# Designing a nanobody against a Weissella IrrE-like protein

The target is an IrrE N-terminal-like domain-containing protein from Weissella, possibly just one domain of it.

Target sequence: MIPNNLEEVEALLDMKIYQAGIQLFEDEWESDDPDVAFRTNDDEYLIIMNTNFKTPYTRVHRKAHEFSHTLYSDIQHGEAYHFSPYLRNKDEVVANHGGIKILTEIIYHEMPLEERDWMKFMDVMNLPIEYESIVQECVRTA

Starting nanobody: QVQLVESGGGLVQAGGSLRLSCAASGSLSSMIFVGWYRQAPGKQRELVAAILRGGTTNYADSVKGRFTLSRDNAKNTVYLQMNSLKPEDTAVYYCNVMNKREYWGQGTQVTVSS

In silico complex, binder last:
Amino acid sequence: MIPNNLEEVEALLDMKIYQAGIQLFEDEWESDDPDVAFRTNDDEYLIIMNTNFKTPYTRVHRKAHEFSHTLYSDIQHGEAYHFSPYLRNKDEVVANHGGIKILTEIIYHEMPLEERDWMKFMDVMNLPIEYESIVQECVRTA
Amino acid sequence: QVQLVESGGGLVQAGGSLRLSCAASGSLSSMIFVGWYRQAPGKQRELVAAILRGGTTNYADSVKGRFTLSRDNAKNTVYLQMNSLKPEDTAVYYCNVMNKREYWGQGTQVTVSS
């Protein structure tokens, strides 16, 4: 059952990020620039969530997206990726798919298939219809 | 391109203080991450202290309460005030900044004698 309050999901996501050895920061910028994932020259990863980033997407989705970049995207050494919800860029398609996969695994991994409500996931995460097929797939295979 | 020049390192007795400075050739106010790393002989480089674009600071557990990082955007300089120094703090200290790309200084030696 997906909770209406995403705090528990985010706490589990934070644990996964920590276990992967990734430094996770929150910071409030003067601008509403998107969240960022960064790969250092020493092959370490950082995620910085901008608390002033104005977007309809939930914070837990944004964080899972950045974490997905560190796992599945080919970030160049010493370079950064910013959050982007669009499904046109190959790296952003991978990150959006991977982020949904991570979240659905957290929520549904131990849940029987007949109890998994992908439409509820869409609603709670405030996801647009473009995410429908990704969400259905990730919920089914979690 | 951003050039970073560290200064303020040196030899100090245990319990003493040093203030490291890192002067940048470009604006630090636009950097997403500004930090100090250190590397002791035979060890991996580690993050000591960081200040983020919005002012959030982060410190390694081993230096919390003893080290203070600050930034002067008008001078494009970041400082690391190191108090209550221990021999274990002996290392080369590196200034690091990040925006779209990562930049490093050449390092400054800090040696804490017992």
């Amino acid at each position: 059952m997906i909770p209406n309050n995403l705090e528990e999901v985010e706490a589990l996501l934070d644990m996964k990020i920590y276990q992967a050895g990734i430094q996770l920061f929150e910071d409030e910028w003067e601008s509403d620039d998107p969240d960022v994932a960064f790969r250092t020259n020493d092959d370490e990863y950082l995620i910085i969530m901008n608390t002033n980033f104005k977007t309809p997407y939930t914070r837990v989705h944004r964080k899972a997206h950045e974490f997905s970049h560190t796992l599945y995207s080919d970030i160049q050494h010493g370079e950064a990726y910013h959050f982007s919800p669009y499904l046109r860029n190959k790296d952003e398609v991978v990150a959006n798919h991977g982020g949904i996969k991570i979240l659905t695994e957290i929520i549904y991994h131990e849940m029987p298939l007949e109890e998994r409500d992908w439409m509820k996931f869409m609603d709670v995460m405030n996801l647009p219809i473009e995410y429908e097929s990704i969400v259905q797939e990730c919920v089914r295979t979690a | 391109q951003v050039q970073l020049v560290e200064s303020g390192g040196g030899l100090v007795q245990a319990g003493g203080s040093l203030r490291l400075s890192c002067a940048a050739s470009g604006s630090l106010s636009s950097m997403i991450f500004v930090g100090w790393y250190r590397q002791a002989p035979g060890k991996q480089r580690e993050l000591v202290a960081a200040i983020l674009r919005g002012g959030t600071t982060n410190y390694a557990d081993s230096v919390k309460g003893r080290f203070t990082l600050s930034r002067d955007n008008a001078k494009n300089t970041v400082y690391l005030q190191m108090n209550s120094l221990k021999p274990e703090d002996t290392a080369v200290y590196y200034c690091n900044v990040m925006n779209k790309r990562e930049y490093w200084g050449q390092g400054t030696q800090v040696t804490v004698s017992s």

The site lies mostly on strands and mixes hydrophobic target residues (F25, W29, F38, L46) with acidic ones (D27, D33, D42, E44). Residues not labelled as the target's belong to the binder, and numbering is sequential, not by an antibody scheme. Every structure and binding effect here is computed, not measured.

## Variant 1: F33E, L52W, T56N

F33 rests on target F25 and L46, L52 on target F25 and D27, and T56 hydrogen-bonds to target E26 and D27. After these changes, the nanobody is predicted to bind far less readily than the start. No reliable pose emerges; a charge beside hydrophobic residues or an oversized tryptophan could be responsible.

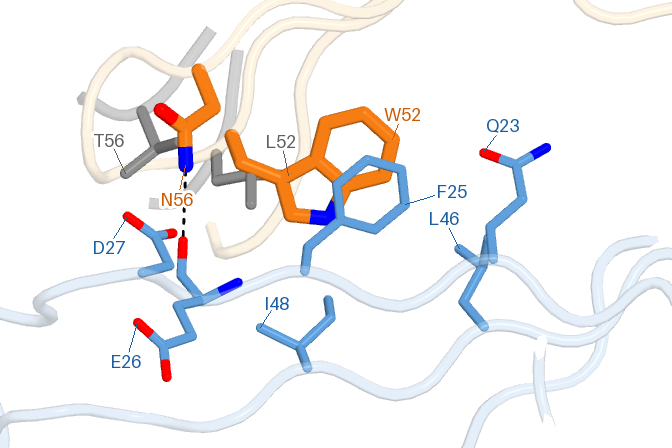
L52W and T56N near target F25 and D27, with old side chains gray, new ones orange and target residues blue. Only one of the repeated predictions is pictured each time, with dashes for its possible hydrogen bonds; only those that persist from model to model count as bonds in the text.

## Variant 2: F33Y, T56L, N58G

F33 and N58 touch target F25, while T56 bonds to target D27. With the changes installed, we expect a far inferior binder. Its placement is uncertain, but leucine lacks threonine's hydroxyl and glycine removes a packing side chain, both plausible costs.

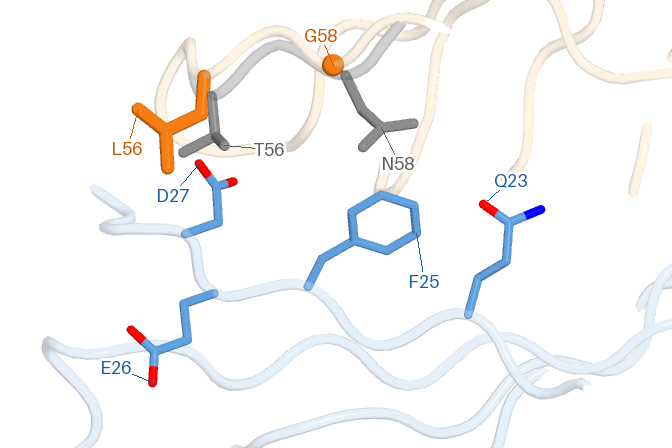
T56L and N58G, overlaid on the earlier pose, near target F25 and D27.

## Variant 3: L52F, G54P, R101D

L52 and the G54 backbone meet target D27, and R101 pairs with target E79. The computed verdict is a large loss, with no dependable structure. Proline may distort CDR2, and aspartate may repel the acid that arginine attracts.

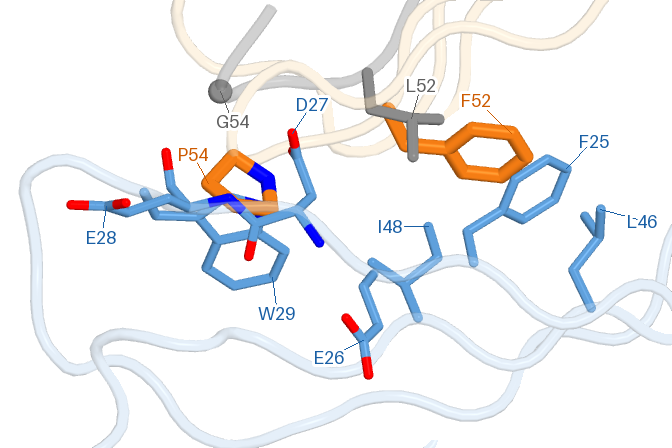
L52F and G54P, overlaid on the earlier pose, near target F25 and D27.

## Variant 4: I32L, M98K, K100T

I32 contacts target W29 and V36, M98 contacts target F38 and L46, and K100 only grazes the surface. These changes likely make a tighter binder, and all are carried forward.

The new residues keep the same partners, while F33 loses target L46 and E102 stops packing against target G78. The contacts do not explain the gain.

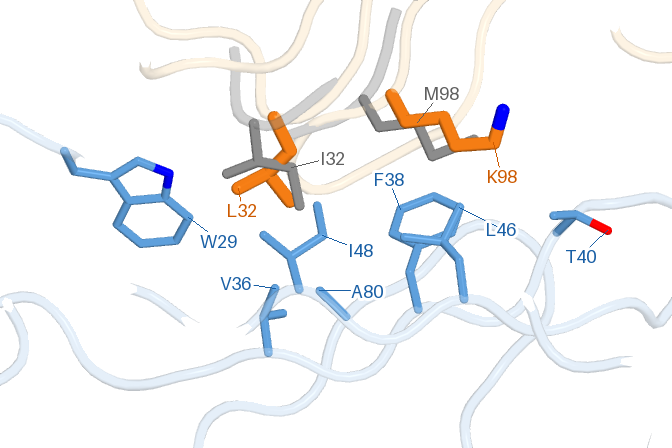
I32L and M98K near target W29, V36, F38 and L46.

## Variant 5: S29A, M31F, E102A

S29 and M31 make no lasting contact; E102 lies against target F38, T40 and N41. Versus the best design so far, this variant is predicted to bind tighter, and it takes over.

A102 touches target T40 and hydrogen-bonds through its backbone to target N41. L32 shifts from target V36 to F38, and Y37 and L47 reach target Q23 and F25 respectively. R45 loses a salt bridge to target D42, and R53 a hydrogen bond to target S31. A smaller, uncharged residue at 102 may let the nanobody settle differently, though no change is tested alone.

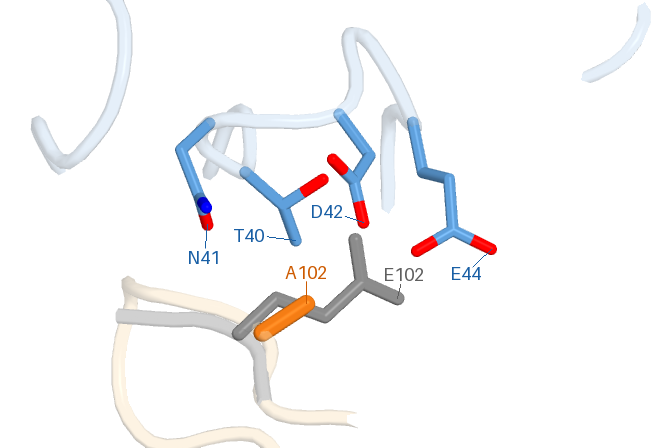
E102A near target T40 and N41, with the old binder overlaid on the new pose.

## Variant 6: F33I, G55W, T56Y

F33 touches target F25, while G55 skims target D27 and T56 bonds to it. The changed nanobody is modelled to bind far less readily and has no clear pose. Two large rings may crowd CDR2.

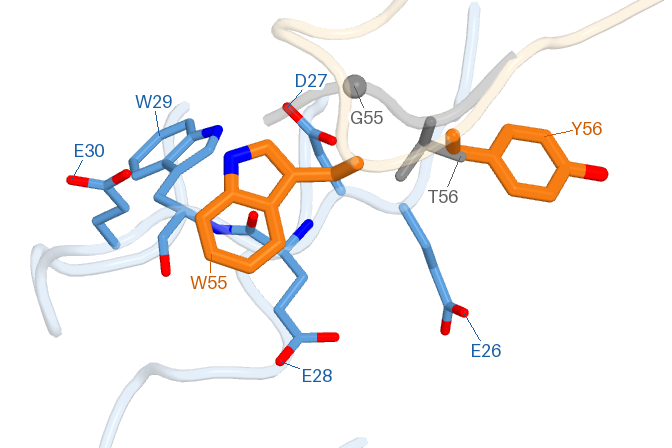
T56Y and G55W, overlaid on the earlier pose, near target D27 and E28.

## Variant 7: L28I, T100K, A102E

L28 has no steady partner. T100 now sits against target F38 and hydrogen-bonds to the backbone of target G78, while A102 meets target T40 and N41. With these changes, the prediction is an inferior binder.

K100 makes only glancing contact. E102 regains target F38 and some other contacts return, but those newly made by L32, Y37 and L47 in variant 5 vanish. The two CDR3 reversions may undo that seating.

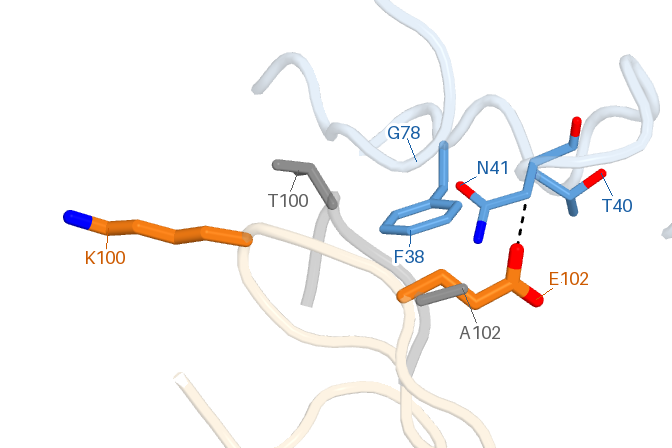
A102E and T100K near target F38, N41 and G78, with the old binder overlaid on the new pose.

## Variant 8: G54K, T56N, R101Q

G54 and T56 hydrogen-bond to target D27, and R101 now touches target N41. The predicted verdict is a large loss. No trustworthy pose results, so disruption of the bonds around target D27 is only a guess.

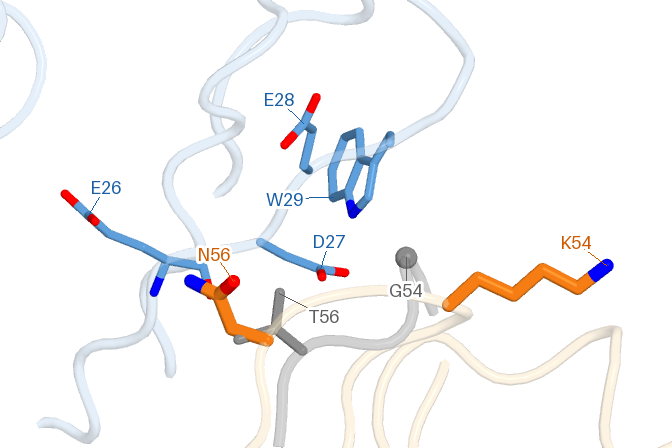
G54K and T56N, overlaid on the earlier pose, near target E26 and D27.

## Variant 9: F33P, L52A, G54Q

F33 and L52 cover target F25, and G54 bonds to target D27. The changes likely make a much looser binder. Its contacts are unresolved, but the smaller residues at 33 and 52 may leave target F25 exposed.

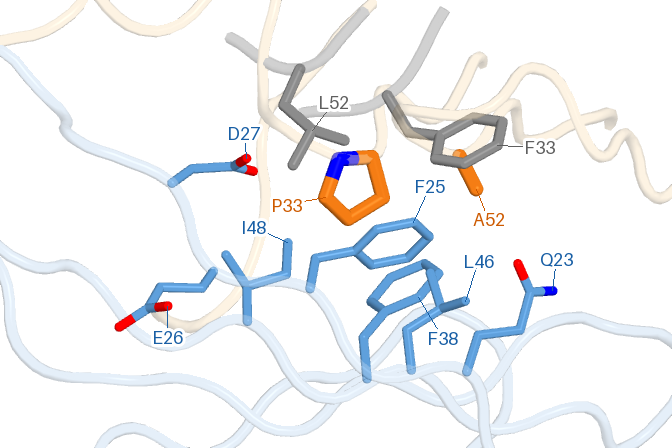
F33P and L52A near target F25, D27 and L46.

## Variant 10: F33W, R53K, T56F

F33 meets target F25, R53 lies on target W29, and both R53 and T56 bond to target D27. Against the best design so far, predicted binding is far weaker, without a settled pose. Phenylalanine cannot replace threonine's hydroxyl, and the larger rings may not fit.

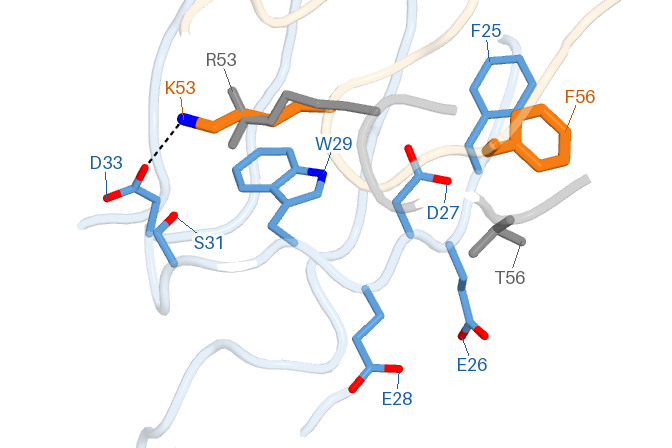
T56F and R53K near target D27, W29 and D33.

## Variant 11: T57I, N99G, T100K

T57 has no stable contact, N99 brushes target F38, and T100 engages target F38 and G78. The nanobody is now expected to bind far less readily.

I57 and G99 gain nothing, and K100 loses threonine's packing and hydrogen bond. That echoes variant 7, although glycine may also make CDR3 too flexible.

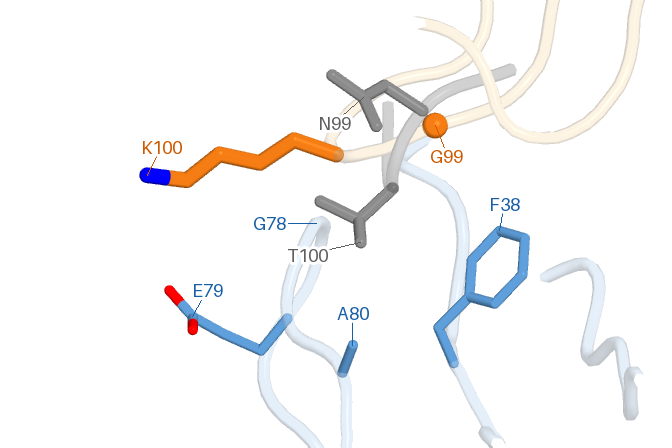
T100K and N99G near target F38 and G78.

## Variant 12: L28I, V34T, N99E

L28 and V34 have no steady partners, and N99 only brushes target F38. With the changes installed, we expect a superior binder, which becomes the best design so far.

None of the new residues holds the target, but K98 picks up packing on target F38. The benefit may be indirect, through loop shape. L28I also appears in variant 7, suggesting that the loss there comes from CDR3.

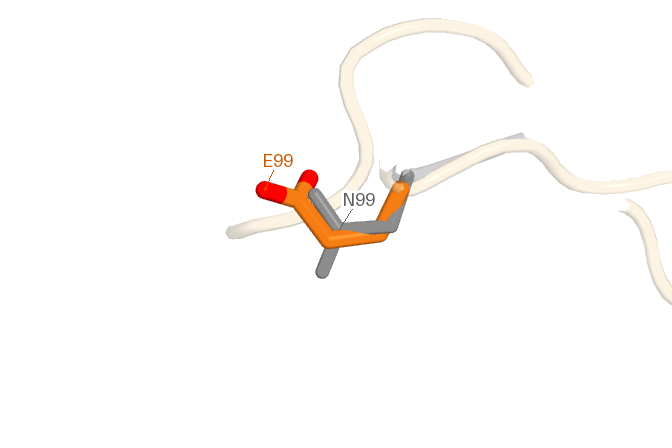
N99E, with no target residue close enough to draw.

## Variant 13: L52H, K98E, R101Q

L52 touches target F25 and D27, and R101 now makes only marginal contact. K98 lies along target F38, T40 and L46 and forms a salt bridge with target E44. The computed verdict is a large loss. No pose is reliable, but repulsion between E98 and target E44 is a plausible contributor.

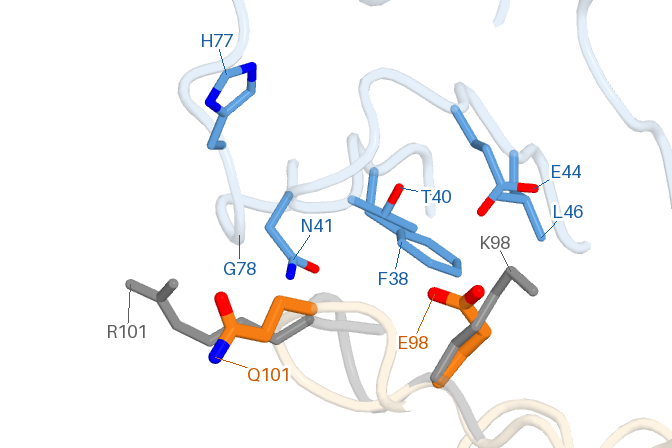
K98E and R101Q, overlaid on the earlier pose, near target F38, N41 and E44.

## Variant 14: F33H, G54I, K98R

F33, G54 and K98 engage target F25, D27 and E44 respectively. The changes likely loosen binding greatly, and the geometry is unresolved. Arginine preserves the charge, so suspicion falls on its shape, the more polar histidine or the loss of glycine.

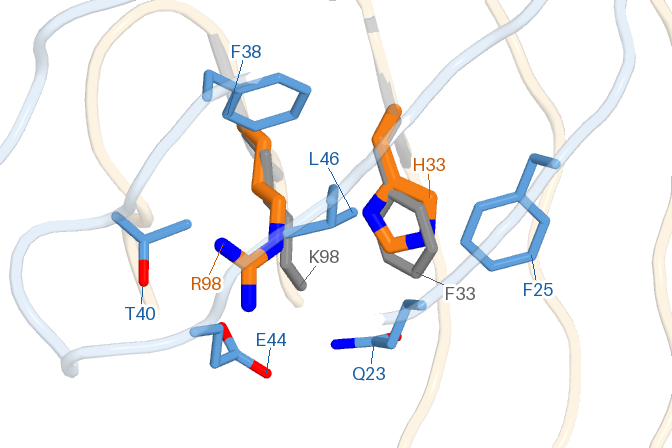
K98R and F33H, overlaid on the earlier pose, near target F25, F38 and E44.

## Variant 15: L52R, G54A, T56K

All three old residues contact target D27. Versus the best design so far, this variant is predicted to bind far more weakly, with no clear placement. Positive charge near an aspartate apparently cannot substitute for a close fit and hydrogen bonds.

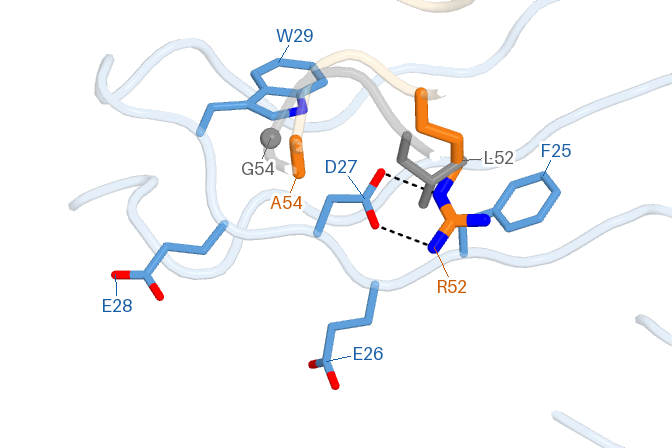
L52R and G54A near target F25 and D27.

## Variant 16: L52G, G54R, N58R

L52 and N58 lean on target F25, and G54 bonds to target D27. The changed nanobody is modelled to bind far less readily. Without a firm pose, we can only suspect lost packing and a strained CDR2.

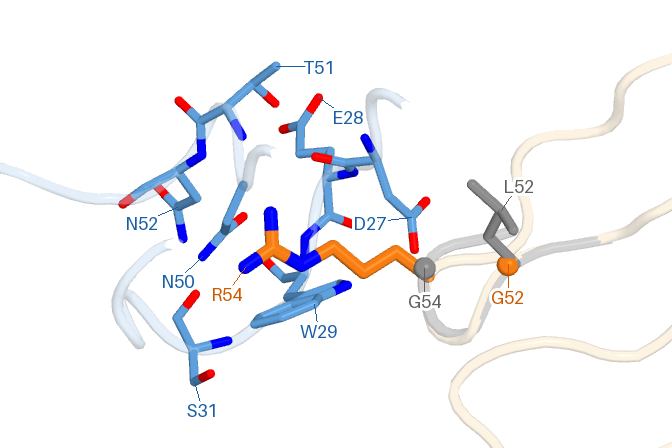
G54R and L52G, overlaid on the earlier pose, near target D27 and W29.

## Variant 17: F33D, R53T, G55Q

F33 touches target F25, and G55 skims target D27. R53 contacts target D27 and W29 and forms a salt bridge with target D33. The predicted verdict is a large loss, with uncertain contacts. The changes probably sacrifice both aromatic packing and the salt bridge.

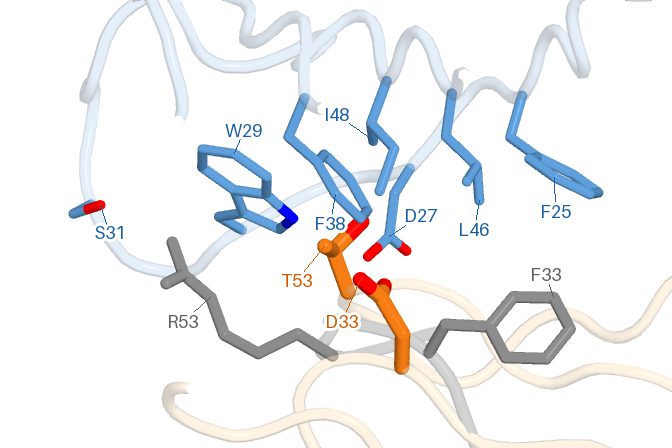
R53T and F33D, overlaid on the earlier pose, near target F25, D27 and W29.

## Variant 18: L32I, T100K, A102E

L32 contacts target W29 and F38, T100 target F38 and G78, and A102 target T40 and N41. Restoring the starting residues likely makes a much looser binder.

I32 trades target F38 for V36 and I48, and K100 hardly reaches the surface. E102, R53 and T56 add hydrogen bonds, but K98 loses target T40 and E44, and W104 its bond to target D42. The added bonds seem not to repay these losses.

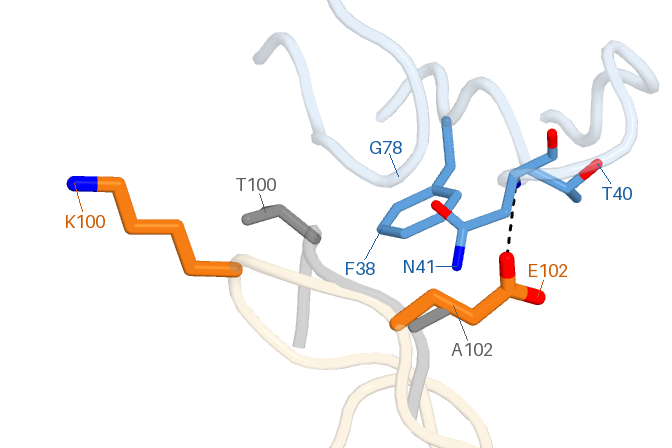
A102E and T100K near target F38, T40 and G78, with the old binder overlaid on the new pose.

## The final design

Variant 12 is the best overall and is predicted to bind far better than the start. It carries L28I, S29A, M31F, I32L, V34T, M98K, N99E, K100T and E102A.

Final sequence: QVQLVESGGGLVQAGGSLRLSCAASGSIASFLFTGWYRQAPGKQRELVAAILRGGTTNYADSVKGRFTLSRDNAKNTVYLQMNSLKPEDTAVYYCNVKETRAYWGQGTQVTVSS

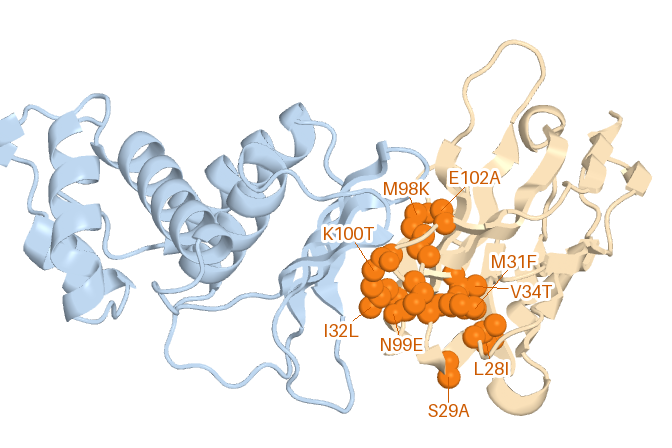
The final complex, with the target pale blue, the binder pale orange and side chains that differ from the start as orange spheres.

## What this target wants

The predictions favor hydrophobic F33 and L52, helped by N58, against target F25. Around target D27 they favor glycine at 54, a small hydroxyl-bearing threonine at 56, and arginine at 53, which also reaches target W29 and D33. Every variant changing any of these positions fares far worse, though changes always come in groups, so individual needs are inferred.

Around target F38, the favored set is leucine at 32, a long, positive lysine at 98 reaching target E44, threonine at 100 bonding to target G78, and a small alanine at 102. Framework W104 adds a hydrogen bond to target D42.

The predictions argue against adding bulk or charge to the CDR2 contacts, placing acids at 33 or 98, and returning to lysine at 100, with or without glutamate at 102.